Side-chain replacements in a minibinder against a DUF192 domain-containing protein

The target was a DUF192 domain-containing protein from an unclassified Hyphomicrobium.

Target sequence: MEIVSAAGVVAFDVEIADTPARQAMGLMYRTELPERTGMLFPYSAPREITMWMRNTYIPLDMVFIRADGTVHRIAEMTEPHSEEIVASQGPVTAVLEIAGGAARRLGLKPGDKVQHPHFGTAAAR

Starting binder sequence: DYYFEEEKETFKEIIEELYYELGVYDKEILKEILLNFVFQNYIDYESYIYKYLVKLAKDLVDEFIENL

The predicted pose of the binder on its target:
Amino acid sequence: MEIVSAAGVVAFDVEIADTPARQAMGLMYRTELPERTGMLFPYSAPREITMWMRNTYIPLDMVFIRADGTVHRIAEMTEPHSEEIVASQGPVTAVLEIAGGAARRLGLKPGDKVQHPHFGTAAAR
Amino acid sequence: DYYFEEEKETFKEIIEELYYELGVYDKEILKEILLNFVFQNYIDYESYIYKYLVKLAKDLVDEFIENL
């Protein structure tokens, strides 16, 4: 997966949460997440997506992505163990979770373009 | 009580995948993960429906472990 931003192109090695069980588990109980890795949560149709940090030991950045691969919103440095709802604030078809602070360090911003087959912006691999 | 049969089957499938494929064996951890699914899919429902689905999910984990 690549993200095209004003700062350049950033490549991520992502795990895909492509079953309900994998999505339900997410990154719960992980003790580390390397900066250029993450988990992609795909959804079949655009909708408001809500996330929380319950049972999540490490801080995360949550990147909410529209159907066309446009970054819609980034919730930075979500608090470990928090039960506060983090919402996409609009219809999206995916959430990318990465290490807390990585979005800022890598220069990712709303409006950036994600290259991945889920968005129709890259060929299936 | 016939309501929510589709949700009940979905919960059972999630519990089985967590246990047999993802290696989650602890009953309380199974509940916490399954409740994350309930939150993400049903939090916008009426409060009494959401609370019922939370209880159903917990009961199904208990039943699954007891019948192993």
């Amino acid at each position: 997966m690549e993200i095209v931003s004003a700062a350049g192109v950033v490549a991520f090695d992502v795990e895909i949460a492509d079953t309900p069980a994998r999505q339900a588990m997410g990154l719960m109980y992980r003790t580390e997440l390397p900066e250029r890795t993450g988990m992609l949560f795909p959804y079949s149709a655009p909708r408001e997506i809500t996330m929380w940090m319950r049972n999540t030991y490490i801080p995360l950045d949550m990147v909410f992505i529209r159907a066309d691969g446009t970054v819609h919103r980034i919730a930075e440095m979500t608090e470990p163990h928090s039960e506060e709802i983090v919402a996409s604030q609009g219809p999206v078809t995916a959430v990318l979770e990465i290490a807390g602070g990585a979005a800022r360090r890598l220069g990712l911003k709303p409006g950036d373009k994600v290259q991945h087959p889920h968005f129709g912006t890259a060929a299936a691999r | 009580d016939y309501y929510f049969e589709e949700e009940k089957e979905t919960f059972k499938e999630i519990i089985e995948e967590l246990y047999y494929e993802l290696g989650v064996y602890d009953k309380e951890i199974l509940k916490e993960i399954l409740l994350n699914f309930v939150f993400q899919n049903y939090i916008d429902y009426e409060s009494y429906i959401y609370k019922y689905l939370v209880k159903l999910a917990k009961d199904l984990v208990d039943e699954f472990i007891e019948n192993l």

All structures and effects on binding described here were inferred by computation, and none was observed experimentally.

The first variant was p.Leu18Ile/p.Val24Ile/p.Ile33Phe. In the starting binder, Leu18 of helix 1 rested on target Ala21, the loop residue Val24 grazed target Met25, and Ile33 of helix 2 lay against target Ala24, Met25 and Tyr29. In terms of predicted binding, the combination was a large step backward from the parent sequence. The variant could not be placed reliably on the target. A bulky ring at position 33 or a β-branched side chain at position 18 may have spoiled a close fit, but the effects could not be separated.

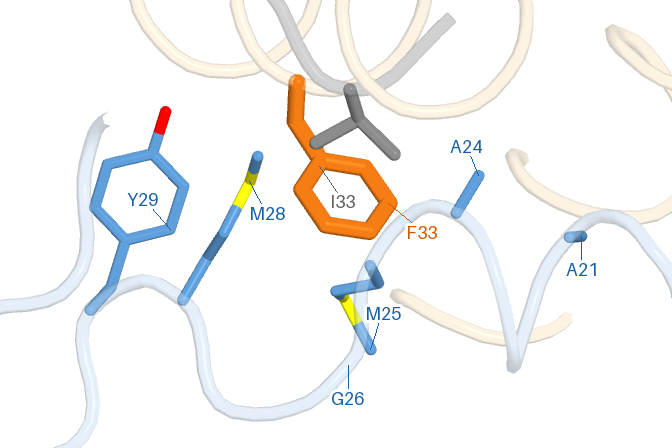
Close-up of p.Ile33Phe laid onto the parent's pose, with the old side chain in gray, the new one in orange, and target residues including Ala24, Met25 and Tyr29 in blue. These views use one predicted model apiece and draw its polar contacts as dashes; the discussion ignores those that don't recur across predictions.

The replacement p.Thr10Leu altered a helix 1 residue that had no stable contact with the target. In silico, it left affinity essentially unaltered, and the parent sequence was retained. Leucine also failed to engage the target, so its extra hydrophobic surface presumably had nothing there to cover.

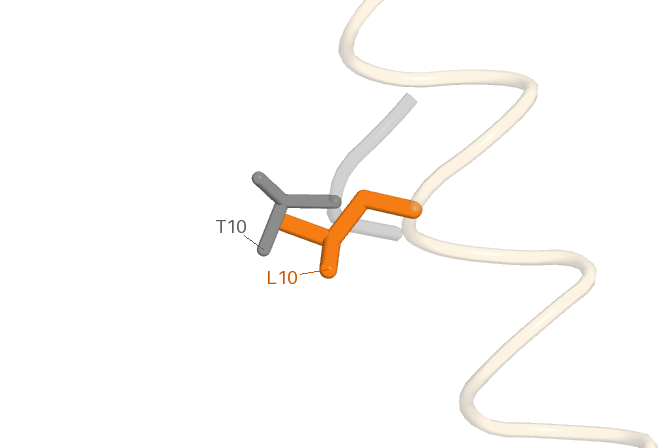
Close-up of p.Thr10Leu, with no target residue near enough to be drawn.

In p.Phe39Val, helix 2 exchanged a ring that lay against target Thr50, Met51, Trp52 and Ile85 for a small branched group. The binder bearing it underperformed the parent sequence in predicted binding and was set aside. Val39 reached only Trp52, and the binder shifted: its Leu35 met target Trp52 and Arg54, while its Ile14 left target Pro20 and Ala21 and its Glu17 lost a hydrogen bond to target Thr19. A large side chain at position 39 therefore seemed to span this loop surface and help set the orientation of the whole binder.

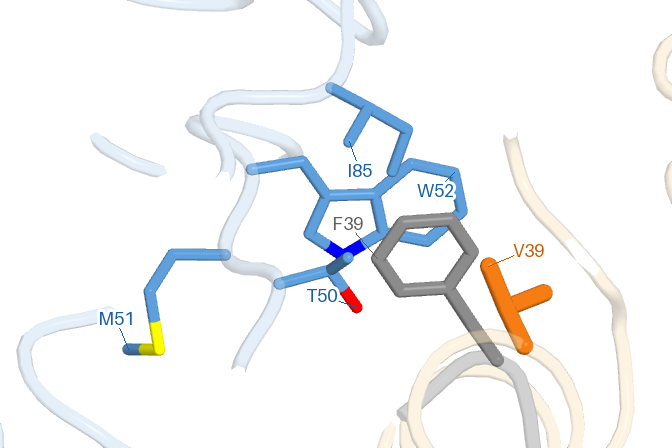
Close-up of p.Phe39Val with target Thr50, Met51, Trp52 and Ile85.

The variant p.Glu17Asp/p.Ile29Ala/p.Glu32Arg involved both interface helices. Binder Glu17 had lain against target Thr19 and Ala21, hydrogen bonding to the former and forming a salt bridge with target Arg22. Binder Ile29 had rested on target Tyr29, and binder Glu32 had hydrogen bonded to target Asn55. The variant's modelled binding fell far short of the parent's. Asp17 and Ala29 only brushed the target, whereas Arg32 lay against Asn55 and hydrogen bonded to Tyr29. The two shortened side chains, or a positive charge placed near target Arg54, could have accounted for the loss.

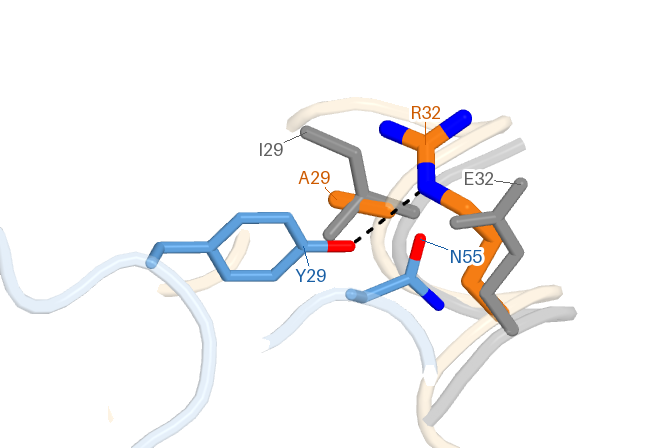
Close-up of p.Glu32Arg and p.Ile29Ala with target Tyr29 and Asn55.

The replacement p.Asn36Asp put a charge on a helix 2 residue that touched target Met28 and hydrogen bonded to target Trp52 and the backbone of target Ala24. In terms of predicted binding, it was neither a gain nor a loss, and it was not kept. Asp36 retained the Met28 contact and the bond to Trp52 but lost the backbone bond, as expected of a carboxylate with no hydrogen to donate. Added packing against Trp52, and of binder Val24 against target Met25, may have compensated.

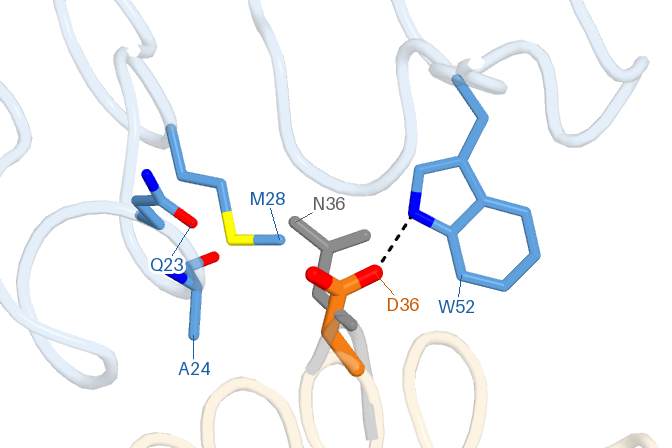
Close-up of p.Asn36Asp with target Gln23, Ala24, Met28 and Trp52.

Near the binder's amino terminus, p.Tyr2Pro changed a loop residue that made no lasting contact with the target. In silico, it raised affinity, and the variant became the parent sequence. Pro2 made no lasting contact either, so the contacts did not explain the gain. Proline may have restrained the backbone leading into helix 1.

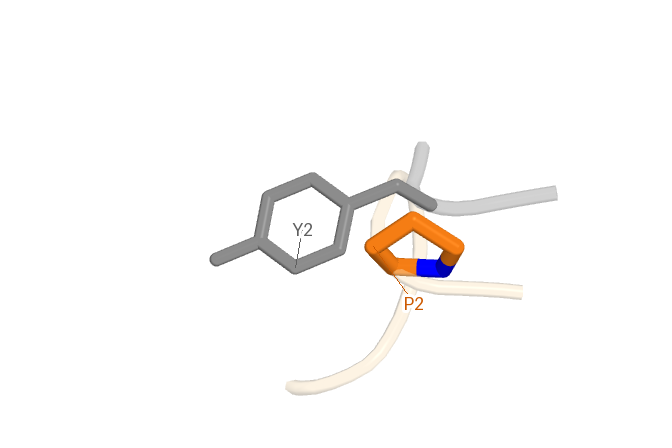
Close-up of p.Tyr2Pro, with no target residue within drawing range.

The replacement p.Ile29Met offered a longer, more flexible side chain where binder Ile29 met target Tyr29. The binder bearing it was predicted to perform like the parent sequence, which was retained. Methionine lay against the same ring, suggesting that either hydrophobic shape could serve.

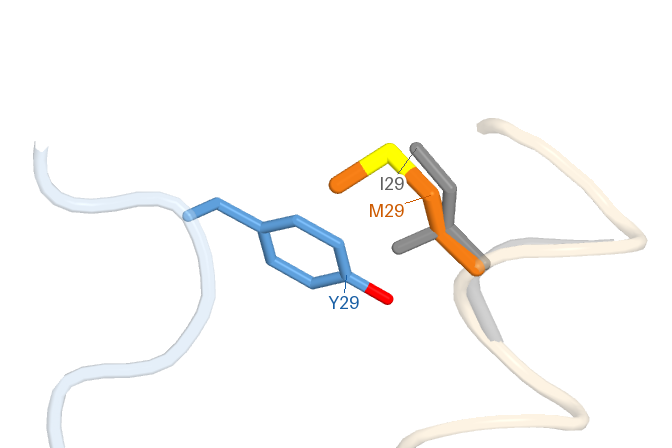
Close-up of p.Ile29Met with target Tyr29.

The next variant was p.Glu17Asn/p.Glu32Ser/p.Phe39Pro. In the current parent, Glu17 bonded to target Thr19 and Arg22, Glu32 formed a salt bridge with target Arg54 and a hydrogen bond with target Asn55, and Phe39 covered target Trp52 and Ile85. The variant's computed binding greatly underperformed that of the parent sequence. No dependable bound arrangement emerged. Two carboxylates and an aromatic ring were gone, and proline could have distorted helix 2, but no one replacement could be blamed.

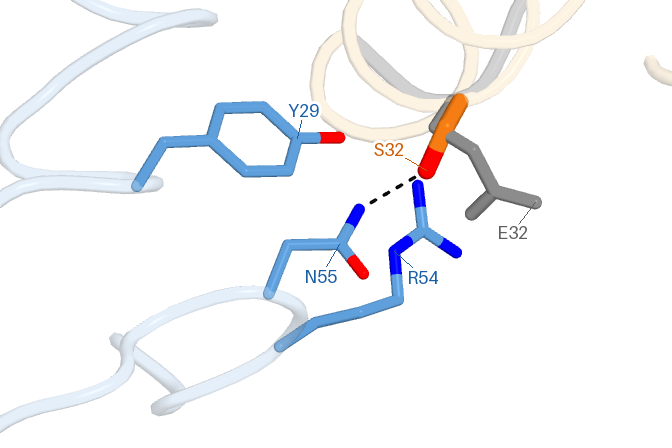
Close-up of p.Glu32Ser with target Tyr29, Arg54 and Asn55.

In p.Glu17Ser/p.Ile29Ser/p.Glu32Lys, the glutamates paired with target Arg22 and Arg54 were replaced along with the isoleucine resting on target Tyr29. In terms of predicted binding, this was a large step backward. Binder Ser17 and Ser29 scarcely reached the target, and Lys32 lay against target Asn55 without the former hydrogen bond or salt bridge. Repulsion between lysine and Arg54 was a plausible contributor, although the contacts lost at the other two positions may also have mattered.

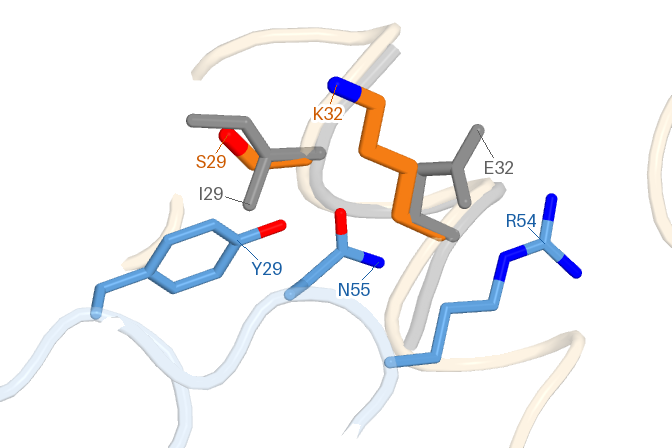
Close-up of p.Glu32Lys and p.Ile29Ser with target Tyr29, Arg54 and Asn55.

The replacement p.Glu66Ser removed a charge from helix 3, at a position with no consistent target contact. In silico, it did not appreciably alter affinity, and it was not carried forward. Serine likewise stayed clear of the target, which probably explained the indifference.

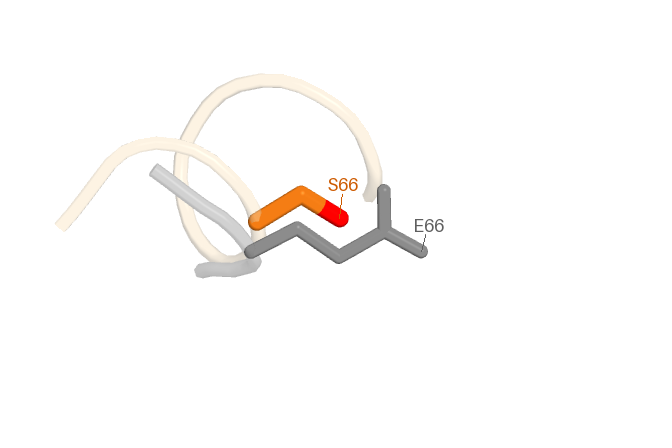
Close-up of p.Glu66Ser, with no target residue near enough to be drawn.

In p.Leu18Tyr, an aromatic ring replaced the helix 1 leucine that now lay against target Ala21 and Met25. The binder bearing it greatly underperformed the parent sequence in predicted binding. Tyr18 settled on target Pro20 instead, and the binder shifted, losing the packing of its Ile14 and the bond from its Glu17 to target Thr19, while its Leu35 met target Trp52 and Arg54. Tyrosine was probably too large for the space against the target helix. Isoleucine had also appeared here in an unfavorable variant, though never alone.

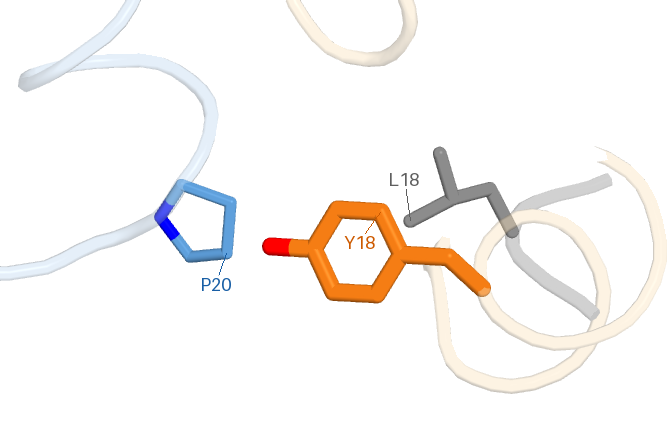
Close-up of p.Leu18Tyr with target Pro20, the parent binder being laid onto the new pose.

The replacement p.Phe37His put a smaller, more polar ring at a helix 2 position that rested on target Pro20. The variant's predicted binding surpassed that of the parent sequence, and it became the new parent. His37 only grazed target Pro20 and Ala24, and binder Leu22 lost its contact with target Ala21, so additional packing was not the explanation. Histidine may have been better suited to a partly exposed edge of the interface.

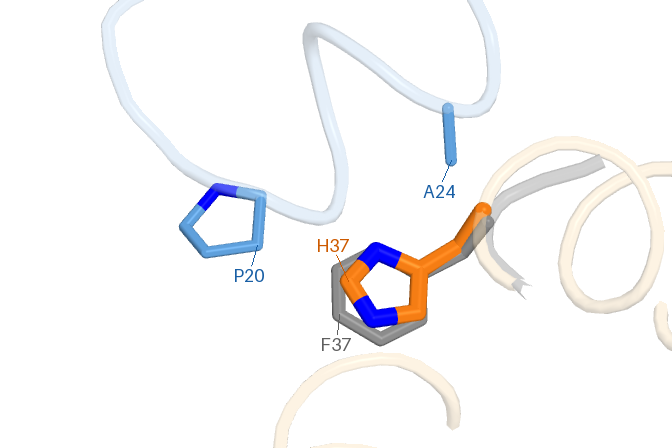
Close-up of p.Phe37His with target Pro20 and Ala24.

The variant p.Leu34Met/p.Asp44Gly/p.Tyr48Asp changed residues in helix 2, the following loop and helix 3, none in stable contact with the target. In terms of predicted binding, it was an improvement over the parent sequence, and all three replacements were carried forward. The new residues did not engage the target, but other contacts changed. Binder Gln40 hydrogen bonded to the backbone of target Gln23, binder Leu22 regained target Ala21, and binder Ile33 exchanged target Tyr29 for Met28. The benefit may have come from a subtle adjustment of the binder's fold and could not be assigned to any one replacement.

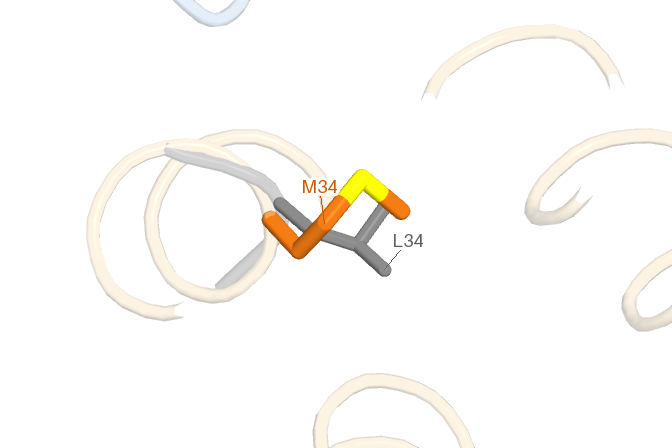
Close-up of p.Leu34Met, with no target residue within drawing range.

The replacement p.Glu32Asp shortened the acidic side chain that bonded to target Arg54 and Asn55. In silico, it lowered affinity, and glutamate was retained. Asp32 kept both interactions and added a hydrogen bond to target Tyr29, so the contacts alone did not account for the decline. The shorter side chain may have reached its partners with less favorable geometry.

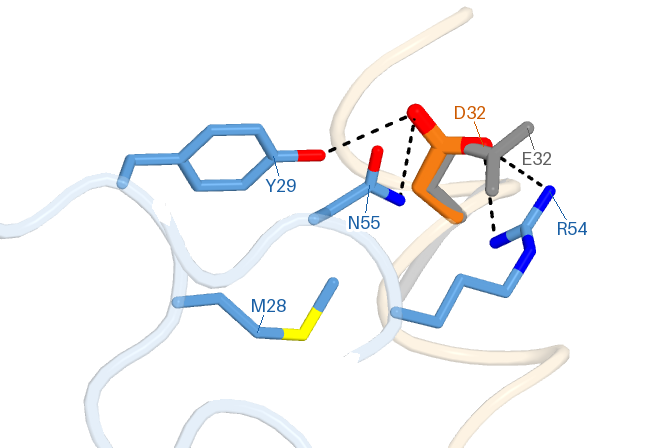
Close-up of p.Glu32Asp with target Met28, Tyr29, Arg54 and Asn55.

The variant p.Glu17Asp/p.Ile29Ala/p.Leu35Phe followed. In this parent, Glu17 still touched target Ala21 and bonded to target Thr19 but no longer paired with target Arg22, Ile29 rested on target Tyr29, and Leu35 grazed target Arg54. The binder bearing these replacements was predicted to perform like the parent sequence and was not adopted. Asp17 and Ala29 again made only marginal contact, and binder Ile43 left target Ile85, while Phe35 lay against target Trp52 and Arg54. The new ring may have offset these losses. Alternatively, positions 17 and 29 mattered little, which would implicate Arg32 in the earlier variant with the same two replacements, although the parents differed.

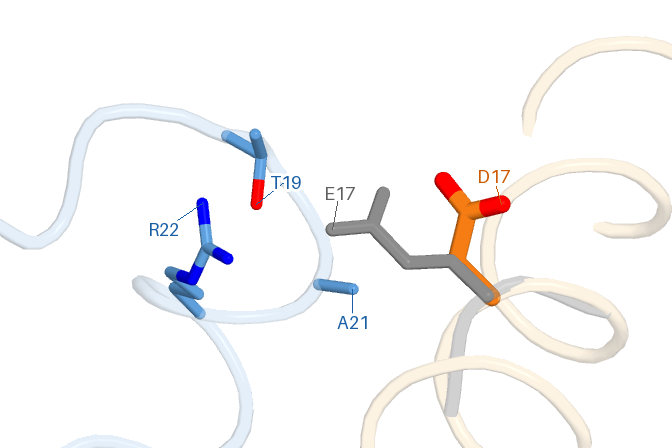
Close-up of p.Glu17Asp with target Thr19, Ala21 and Arg22.

On its own, p.Glu17Ser shortened the side chain that met target Thr19 and Ala21. The variant's modelled binding paralleled that of the parent sequence, which was retained. Ser17 only brushed Ala21 and made no bond to Thr19, so that bond appeared dispensable in this background, perhaps because water could satisfy the same groups.

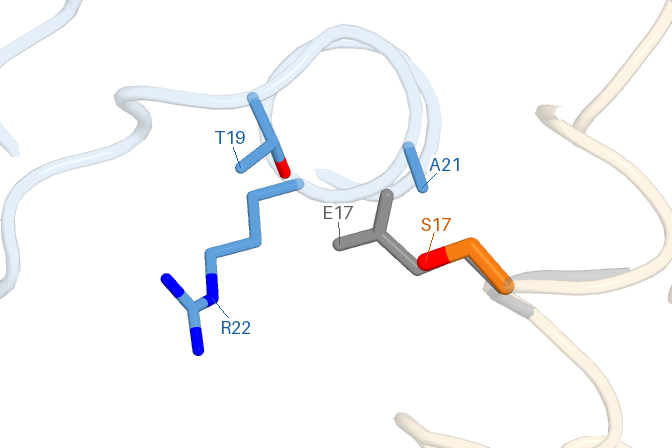
Close-up of p.Glu17Ser with target Thr19, Ala21 and Arg22.

The replacement p.Ile29Met recurred in the current parent, where isoleucine still lay against target Tyr29. In terms of predicted binding, it was neither a gain nor a loss, and it was not kept. Met29 preserved the contact and binder Ile33 also reached Tyr29, again suggesting a site tolerant of different hydrophobic shapes.

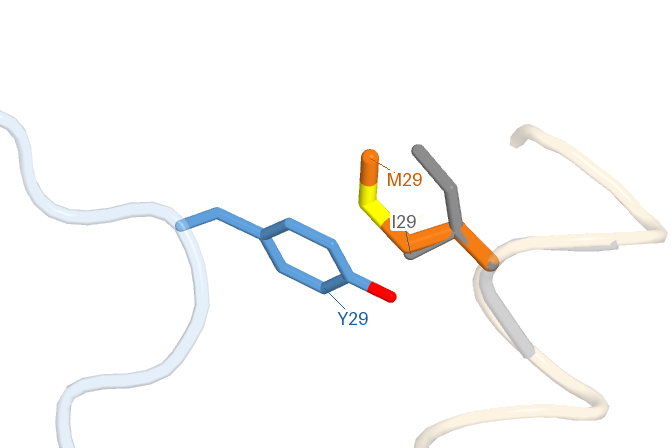
Close-up of p.Ile29Met beside target Tyr29.

The best design overall was p.Tyr2Pro/p.Leu34Met/p.Phe37His/p.Asp44Gly/p.Tyr48Asp. It was predicted to bind far better than the starting binder, and its interface was modelled with confidence.

Final binder sequence: DPYFEEEKETFKEIIEELYYELGVYDKEILKEIMLNHVFQNYIGYESDIYKYLVKLAKDLVDEFIENL

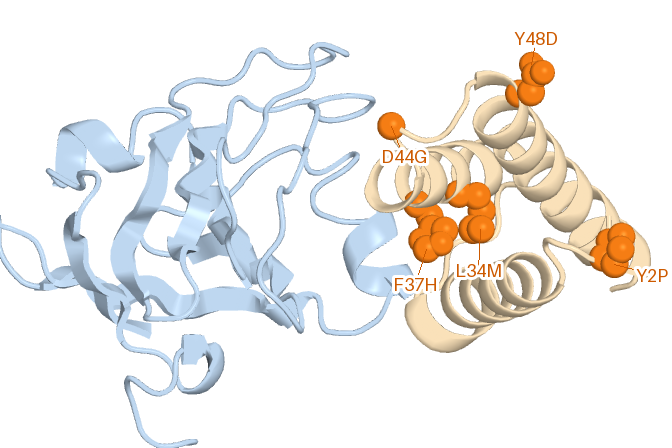
The whole final complex, with the target in pale blue, the binder in pale orange and the side chains that differ from the start as orange spheres.

Taken together, the predictions favored a binder that covered the target helix from Pro20 to Met25 with aliphatic side chains, supplied by binder Ile14, Leu18, Leu22 and Ile33, although only Leu18 was varied alone. They favored a large aromatic residue at binder position 39, against target Trp52 and Ile85, and glutamate at position 32, facing target Arg54 and Asn55. Position 36 accepted asparagine or aspartate as a hydrogen-bond partner for Trp52, position 29 accepted isoleucine or methionine, and position 17 tolerated serine in the final background. Binder Gln40 and Ile43 extended the interface to target Gln23 and Ile85.

The predictions disfavored tyrosine at position 18, valine at 39 and aspartate at 32. Combinations containing a positive charge at 32, phenylalanine at 33 or proline at 39 also fared poorly. The computed gains came from leaving the central side chains in place, putting histidine at the peripheral position 37, and changing residues outside the interface.